User: My target is a DUF4258 domain-containing protein from Candidatus Woesearchaeota.

Target sequence: MMNIRIIKITPATVLKVFDKHNVLQEEIEQALRNGRPRIRTAGAEQYVAIGKAKDRHLTIFFRYDASTKEAEITTAYPSSEKQIKAYKKR

Starting minibinder, 92 residues: NEEEEEAREFVREFVPKLIRRAERELRELERRGGRKRVKIRVRLTLPPEYLEELIRALKEPRPDRPYRLRIRVYQYDRDTVEIELEIERLKQ

Folding the sequences together gives this model.
């Protein structure tokens, strides 16, 4: 249902997710664009997605602006086994 | 100016971390008895000033010990670059 036109990620967030979680910007983009993401609300204008990148599932937090259809990434990390199980159940 | 300083700070932190990732992958491959060479490709989309600083830093010469590190940079457009790192353990 959610249509993401643009994925925005600041250089600070690129560095943060790489340093803290060993996650690459391109993995986040793959998971949201082509990773069959399951998306749930996490608050006002905030969302969490679990989607598959090439080698693994990622849990991705982002803000979404429905008027511009832009998703701004706030953090991401490799999904836990528990999160992947929930994702596969659908 | 302020944006240049921010870009230099990003690069000063990002480049060593990227190289350490390549080093970790080389060590993991060696532990499994694999080849002594790893190739990593990373694509980044960043503001142009950040890319300029990043490319400059990646092109600086580096010593060949304890491993050889070769870095190739391909810029697709103003804000997108692909970085290829090839790291190889020197014999012995």
């Amino acid at each position: 249902m959610m249509n993401i036109r643009i994925i925005k990620i600041t250089p600070a967030t690129v560095l943060k997710v790489f340093d803290k979680h060993n996650v690459l910007q391109e993995e986040i983009e793959q998971a949201l664009r082509n990773g069959r993401p399951r998306i749930r609300t996490a608050g006002a204008e905030q969302y969490v997605a679990i989607g598959k990148a090439k080698d693994r599932h990622l849990t991705i937090f982002f803000r979404y602006d429905a008027s511009t259809k832009e998703a701004e990434i706030t953090t991401a990390y490799p999904s836990s086994e528990k999160q992947i199980k929930a994702y596969k159940k659908r | 100016n302020e944006e240049e300083e921010e870009a230099r700070e990003f690069v000063r932190e990002f480049v060593p971390k990227l190289i350490r990732r390549a080093e970790r992958e080389l060590r993991e491959l060696e532990r499994r008895g694999g080849r002594k060479r790893v190739k990593i490709r990373v694509r980044l989309t960043l503001p142009p000033e950040y890319l300029e600083e990043l490319i400059r830093a990646l092109k600086e010469p580096r010593p060949d010990r304890p491993y050889r590190l070769r870095i190739r940079v391909y810029q697709y457009d103003r804000d997108t670059v692909e970085i290829e790192l090839e790291i190889e353990r020197l014999k012995q």

What is the site like?

Model: The target offers a largely helical hydrophobic patch of P11, V14, L15, F18 and L24, alongside polar D19, N22, Q25 and E26. The binder meets it with its first helix, first strand, a loop and its second helix. All structures and binding effects here are computed predictions, not measurements. Each variant is compared with the working design, meaning the best so far.

User: Binder V42, in the first strand, touches target L24, and binder Y50, in the second helix, touches target P11. I need to at least match the starting design. Does V42->N/Y50->W clear that bar?

Model: No, it is predicted to fall far short. Both positions keep their partners, but binder R21 loses its hydrogen bond to target N22, and binder L18 leaves target F18. Polar asparagine may suit the leucine poorly, though the bulkier tryptophan could also be responsible.

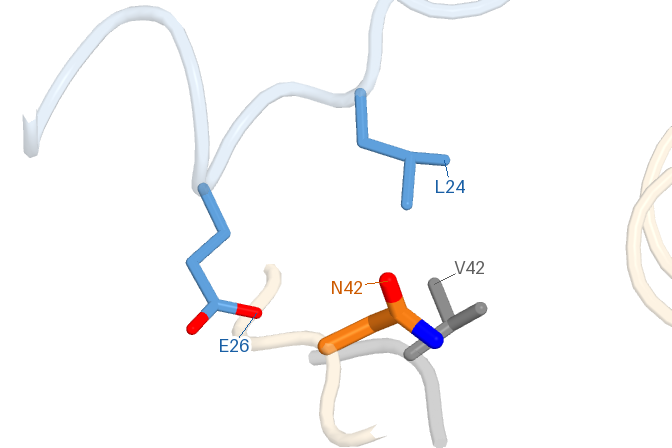
V42->N near target L24 and E26, with the old side chain gray, the new one orange and target residues blue. The close-ups each come from a single predicted structure, whose polar contacts are dashed; some don't hold up in repeat predictions, and the text doesn't count them.

User: Binder R21, in the first helix, lies against target F18 and L24 and hydrogen-bonds to N22. What happens to binding with R21->H/V42->R, which also replaces the valine beside target L24?

Model: It is predicted to drop sharply. Histidine keeps target F18 and N22 but loses L24, while the new arginine touches L24. Placing charge against that hydrophobic residue is a plausible cost.

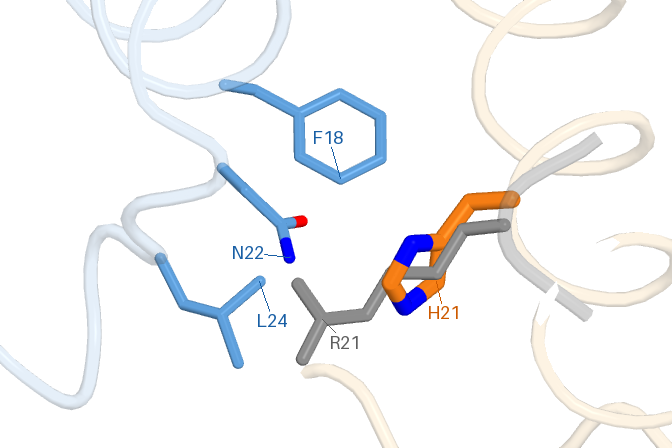
R21->H beside target F18, N22 and L24.

User: Binder K17, in the first helix, touches target F18 and forms a salt bridge with D19. Binder L44, on the strand, grazes target V14 and Q25. Would K17->E/L44->F bind better or worse?

Model: Far worse, by prediction. Phenylalanine settles against target V14 and L24, but glutamate puts a negative charge beside target D19. Turning attraction into repulsion probably hurts, although that substitution is not isolated.

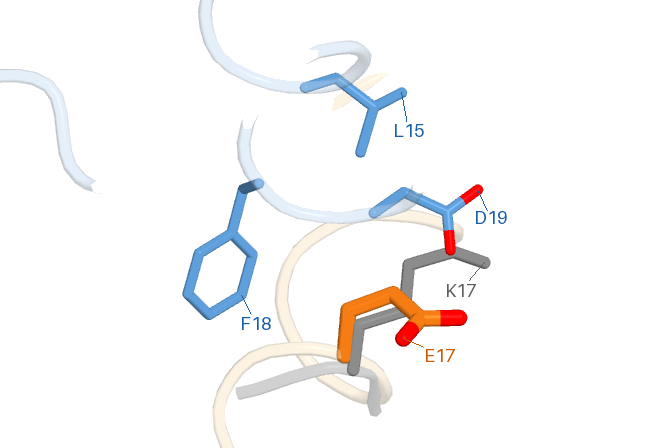
K17->E with target L15, F18 and D19.

User: How does L44->F/Y50->L alter recognition, replacing the leucine that skims target V14 and Q25 and the tyrosine on target P11?

Model: Predicted recognition worsens greatly. Phenylalanine contacts target V14, L24 and Q25, and leucine keeps P11, yet binder F10 loses target V14 and binder R21 loses its hydrogen bond. The new ring may displace its neighbours, or the proline may need an aromatic partner.

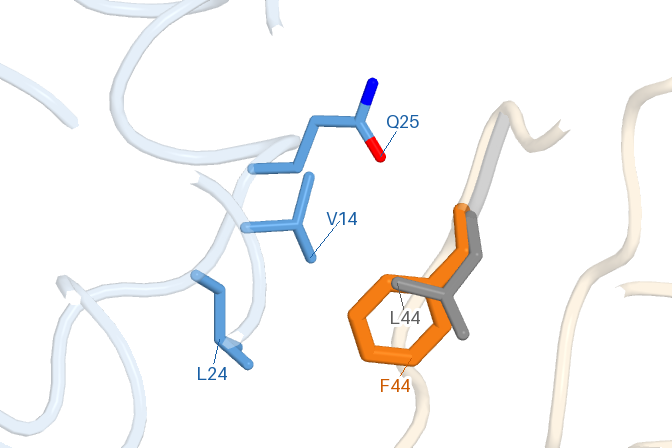
L44->F among target V14, L24 and Q25.

User: Binder R27, in the first helix, has no lasting target contact, while strand residue R43 makes a backbone hydrogen bond to target E26. Is R27->E/R43->K at least as good as the working design?

Model: Yes, it is predicted to match it, though a tie is not carried forward. Lysine keeps the bond and also rests against target E26. A backbone interaction presumably tolerates a similar side chain.

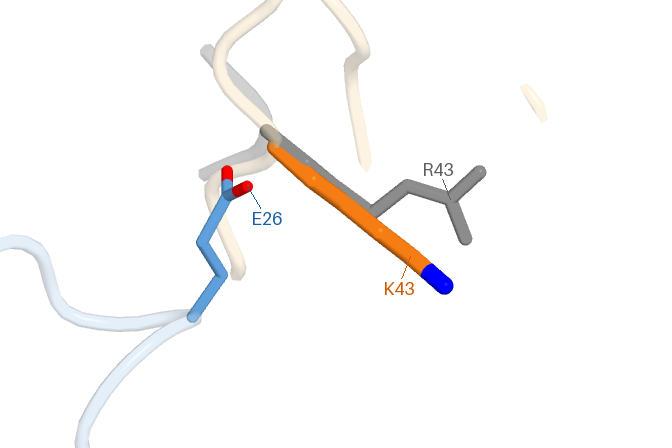
R43->K next to target E26.

User: Binder E13, in the first helix, touches target L15, and strand residue R41 brushes target E26. What happens to binding with E13->S/R41->K?

Model: It is expected to go down. Both new residues keep the same partners, so the contacts do not explain the loss.

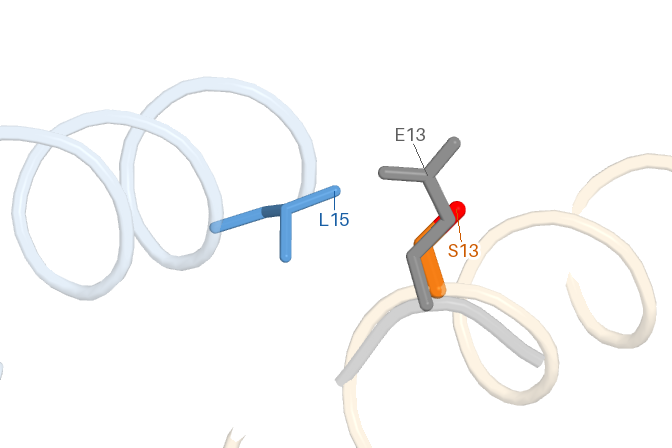
E13->S beside target L15.

User: In the binder's first helix, E13 meets target L15 and L18 meets target F18. Would E13->M/L18->F bind better or worse?

Model: Worse than the working design, as modelled. Both contacts persist, leaving no clear cause. Extra hydrophobic bulk may simply fit this helix face less well.

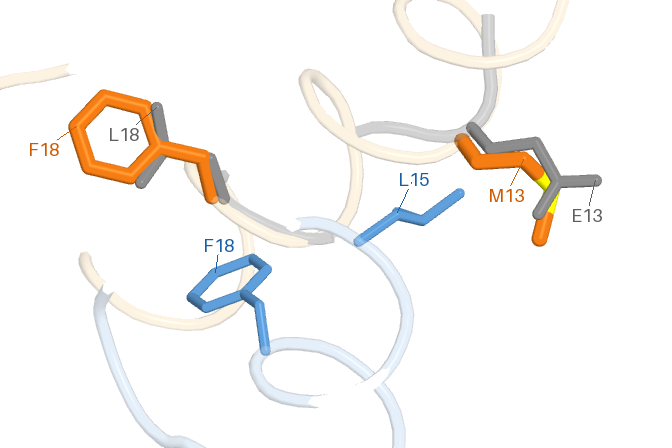
E13->M/L18->F facing target L15 and F18.

User: Binder R21 contacts target F18, N22 and L24, and binder V42 shares L24. How does R21->K/V42->I alter recognition?

Model: Predicted recognition improves, and this becomes the working design. Lysine gives up target L24 but keeps F18 and the hydrogen bond to N22. Isoleucine stays on L24, and its extra carbon may fill the space better while retaining the branching that suits a strand. Neither substitution can be credited alone.

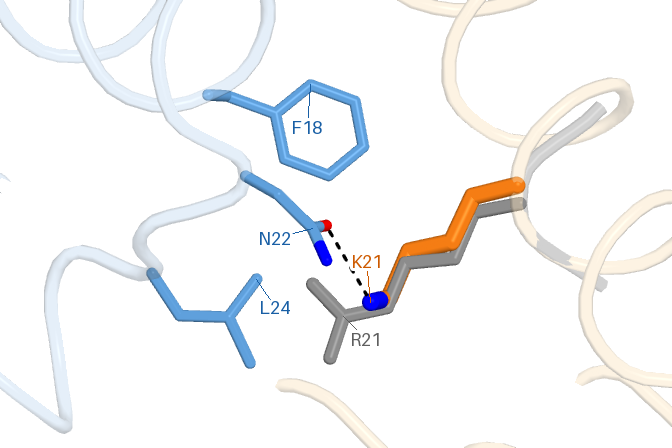
R21->K with target F18, N22 and L24.

User: Binder R41 only brushes target E26, as binder L44 does target V14 and Q25. Does R41->K/L44->M hold up against the new working design?

Model: Yes, it is predicted to tie, so nothing is adopted. Both residues remain marginal contacts, and binder F10 regains target V14. Flexible methionine probably stands in easily for leucine.

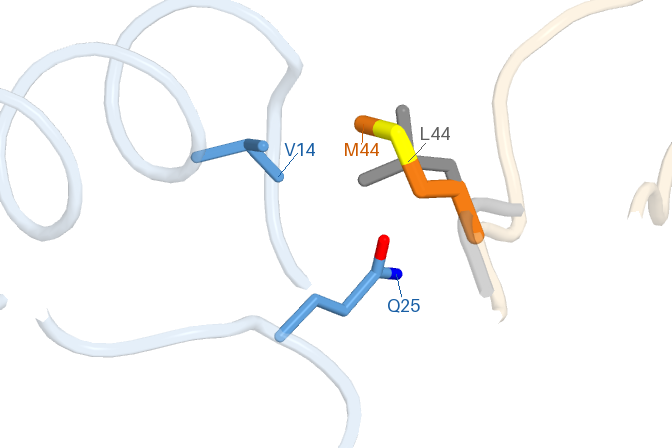
L44->M near target V14 and Q25.

User: Binder K21 touches target F18 and hydrogen-bonds to N22, while binder Y50 lies on target P11. What happens to binding with K21->A/Y50->L?

Model: Computed binding falls steeply. Alanine still touches target F18 but cannot make the hydrogen bond, and leucine remains on P11. Losing the bond, the aromatic ring or both could account for it.

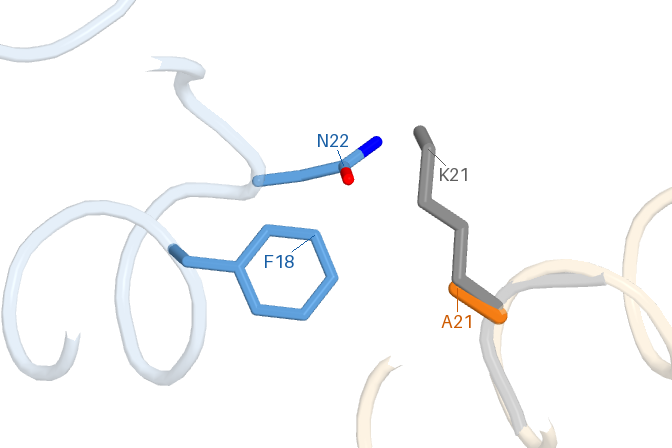
K21->A beside target F18 and N22.

User: Would E13->V/L18->A, at the binder positions touching target L15 and F18 respectively, bind better or worse?

Model: Neither; the prediction is about the same, and the working design stands. Both contacts survive, while binder I42 gains target F18, binder F10 gains V14 and binder R43 leans on E26. Those neighbours may compensate for the smaller side chains.

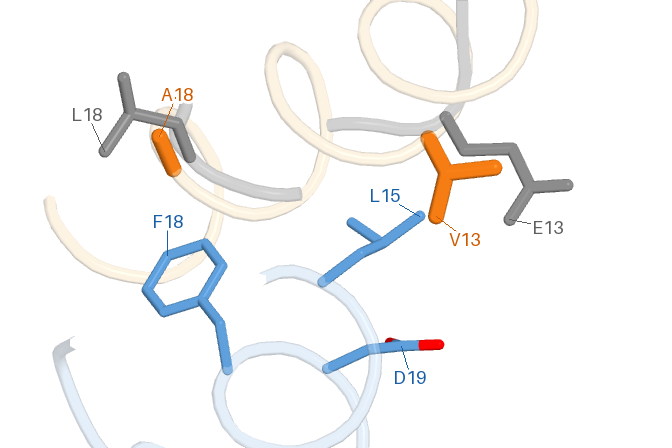
E13->V/L18->A with target L15, F18 and D19.

User: Binder K21 engages target F18 and N22, and binder I42 sits against target L24. How does K21->Y/I42->Y alter recognition?

Model: Modelled recognition becomes much worse. Binder Y21 touches target F18 and N22 without the hydrogen bond, and binder Y42 reaches both F18 and L24. Two large rings may crowd the space around target F18.

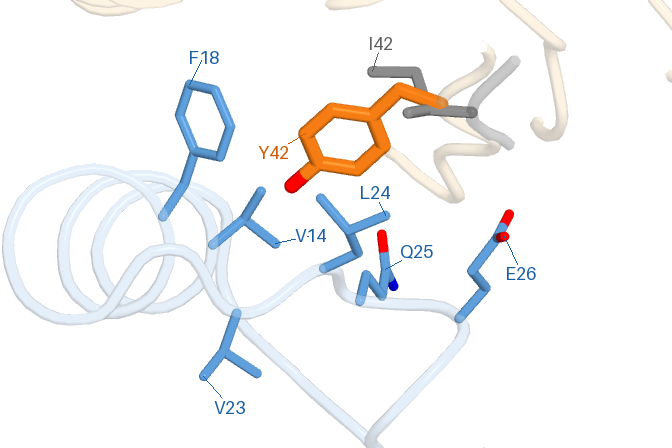
I42->Y amid target V14, F18, L24, Q25 and E26.

User: Binder L18 touches target F18, and binder L46, in the loop, touches target P11. Does L18->M/L46->F at least equal the working design?

Model: No, it is predicted to fall short. Methionine keeps target F18 and phenylalanine spans P11 and V14, but binder P47 loses P11. The ring may shift the loop, although methionine could contribute too.

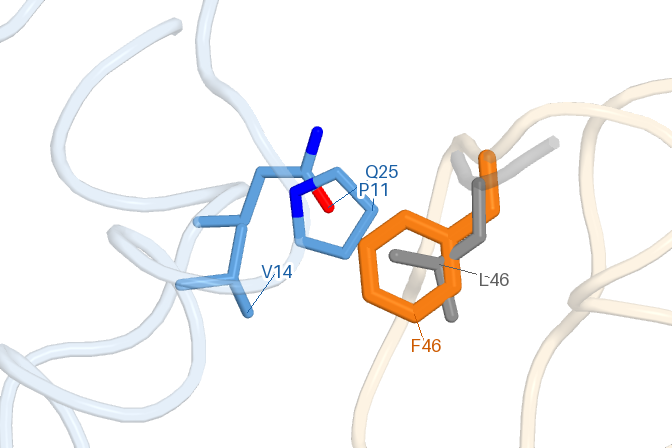
L46->F near target P11, V14 and Q25.

User: What happens to binding with R41->K/L46->T, replacing the arginine that grazes target E26 and the leucine on target P11?

Model: It is predicted to go down a long way. Lysine still grazes E26, but threonine makes no consistent target contact. Since R41->K also appears in a variant that ties, the lost hydrophobic contact in the loop is the likelier cause.

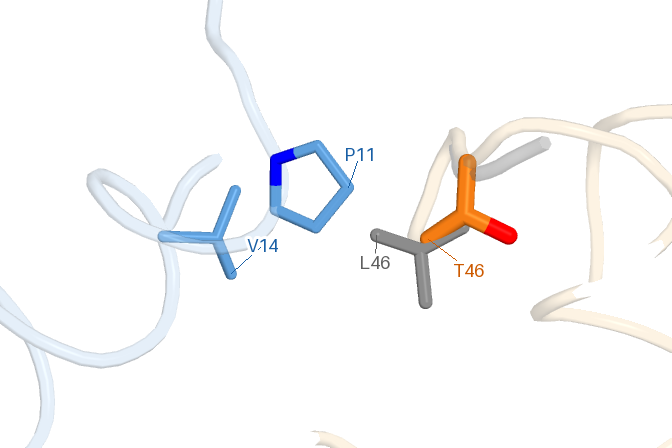
L46->T with target P11 and V14.

User: Binder F14, in the first helix, lies across target L15 and F18, and binder L18 also meets target F18. Would F14->M/L18->S bind better or worse?

Model: Far worse, according to the prediction. The binder cannot be placed reliably, so its new contacts are unknown. Removing a ring and adding a polar residue plausibly undermines the helix's hydrophobic face.

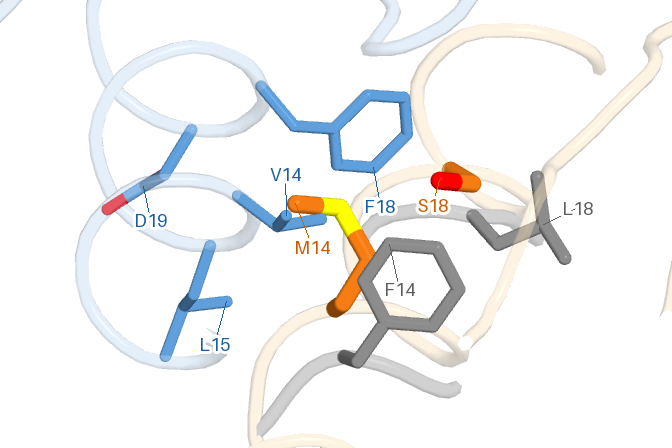
F14->M/L18->S laid onto the working design's pose, with target V14, L15, F18 and D19.

User: Binder R43 has a backbone hydrogen bond to target E26, and binder Y50 contacts target P11. Does R43->K/Y50->Q meet the working design's standard?

Model: No, its predicted binding is weaker. Both contacts remain. Because R43->K is tolerated in an earlier variant, suspicion falls on glutamine, which lacks the flat aromatic face that often suits proline.

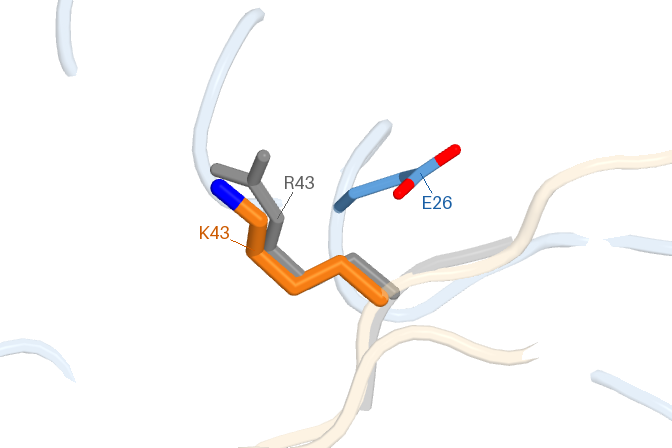
R43->K alongside target E26.

User: Binder F14 touches target L15 and F18, while binder K17 touches target F18 and pairs with the charge of D19. How does F14->Y/K17->A alter recognition?

Model: Recognition is predicted to improve, and both substitutions join the working design. Tyrosine keeps target L15 and F18, and alanine touches F18 and D19. Binder R20 now supplies the salt bridge to D19, and binder I42 reaches target F18. Alanine may allow a closer fit without glutamate's repulsion, but its effect cannot be separated from tyrosine's.

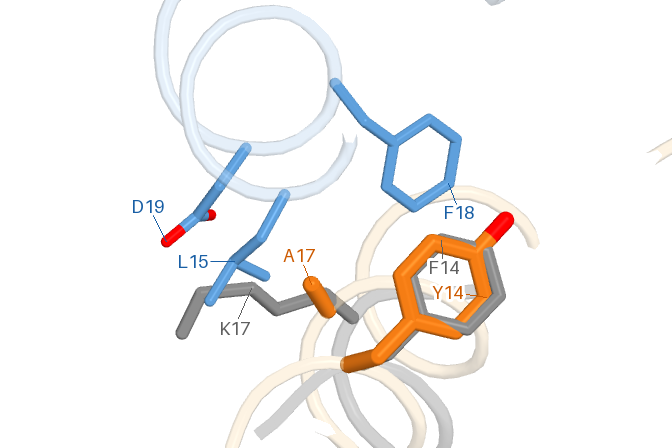
F14->Y/K17->A against target L15, F18 and D19.

User: Binder E13 touches target L15, while binder Y74, in the second strand, has no stable target contact. What happens to binding with E13->Q/Y74->K?

Model: It is expected to stay put, so the working design is unchanged. Glutamine keeps target L15 and lysine finds no regular partner, suggesting that the charge at binder position 13 is dispensable.

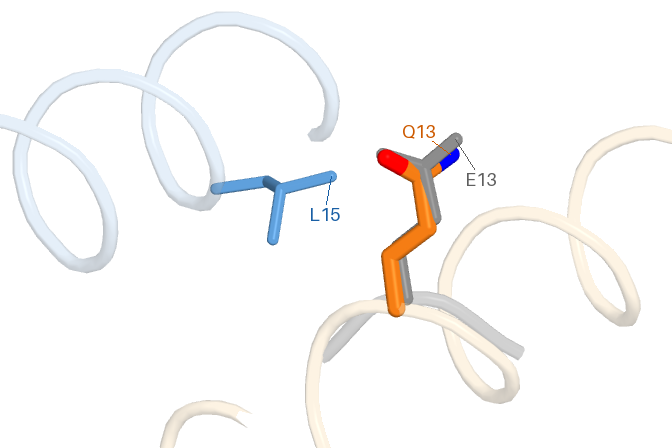
E13->Q next to target L15.

User: Which design is best overall?

Model: The one carrying F14->Y/K17->A/R21->K/V42->I, which is predicted to bind better than the start and has a confidently modelled interface.

Final sequence: NEEEEEAREFVREYVPALIRKAERELRELERRGGRKRVKIRIRLTLPPEYLEELIRALKEPRPDRPYRLRIRVYQYDRDTVEIELEIERLKQ

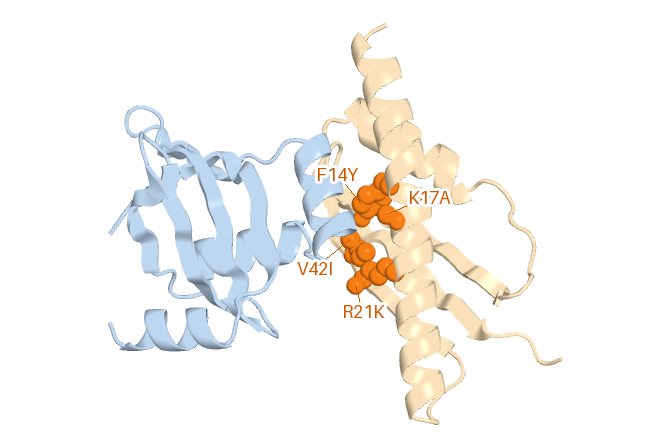
The final complex, with the target pale blue, the binder pale orange and side chains that differ from the start as orange spheres.

User: What does this target want from a binder?

Model: The predictions favor closely fitted hydrophobic cover. Around target L15, F18 and L24, that means an aromatic residue at binder position 14 and a branched aliphatic one, such as isoleucine, at 42. Around target P11, they favor keeping binder F10, L46, P47 and Y50.

Among polar contacts, they favor binder K21 hydrogen-bonding to target N22 and a positive charge near target D19, which binder R20 can provide alongside a small residue at 17. Binder positions 43 and 45 hold target E26 and Q25 through backbone hydrogen bonds.

Because the substitutions come in pairs, the warnings are inferences. On the binder, the predictions argue against negative charge at 17, losing the hydrogen bond at 21, polar residues at 42 or 46, replacing Y50, and adding aromatic bulk at 18, 42, 44 or 46.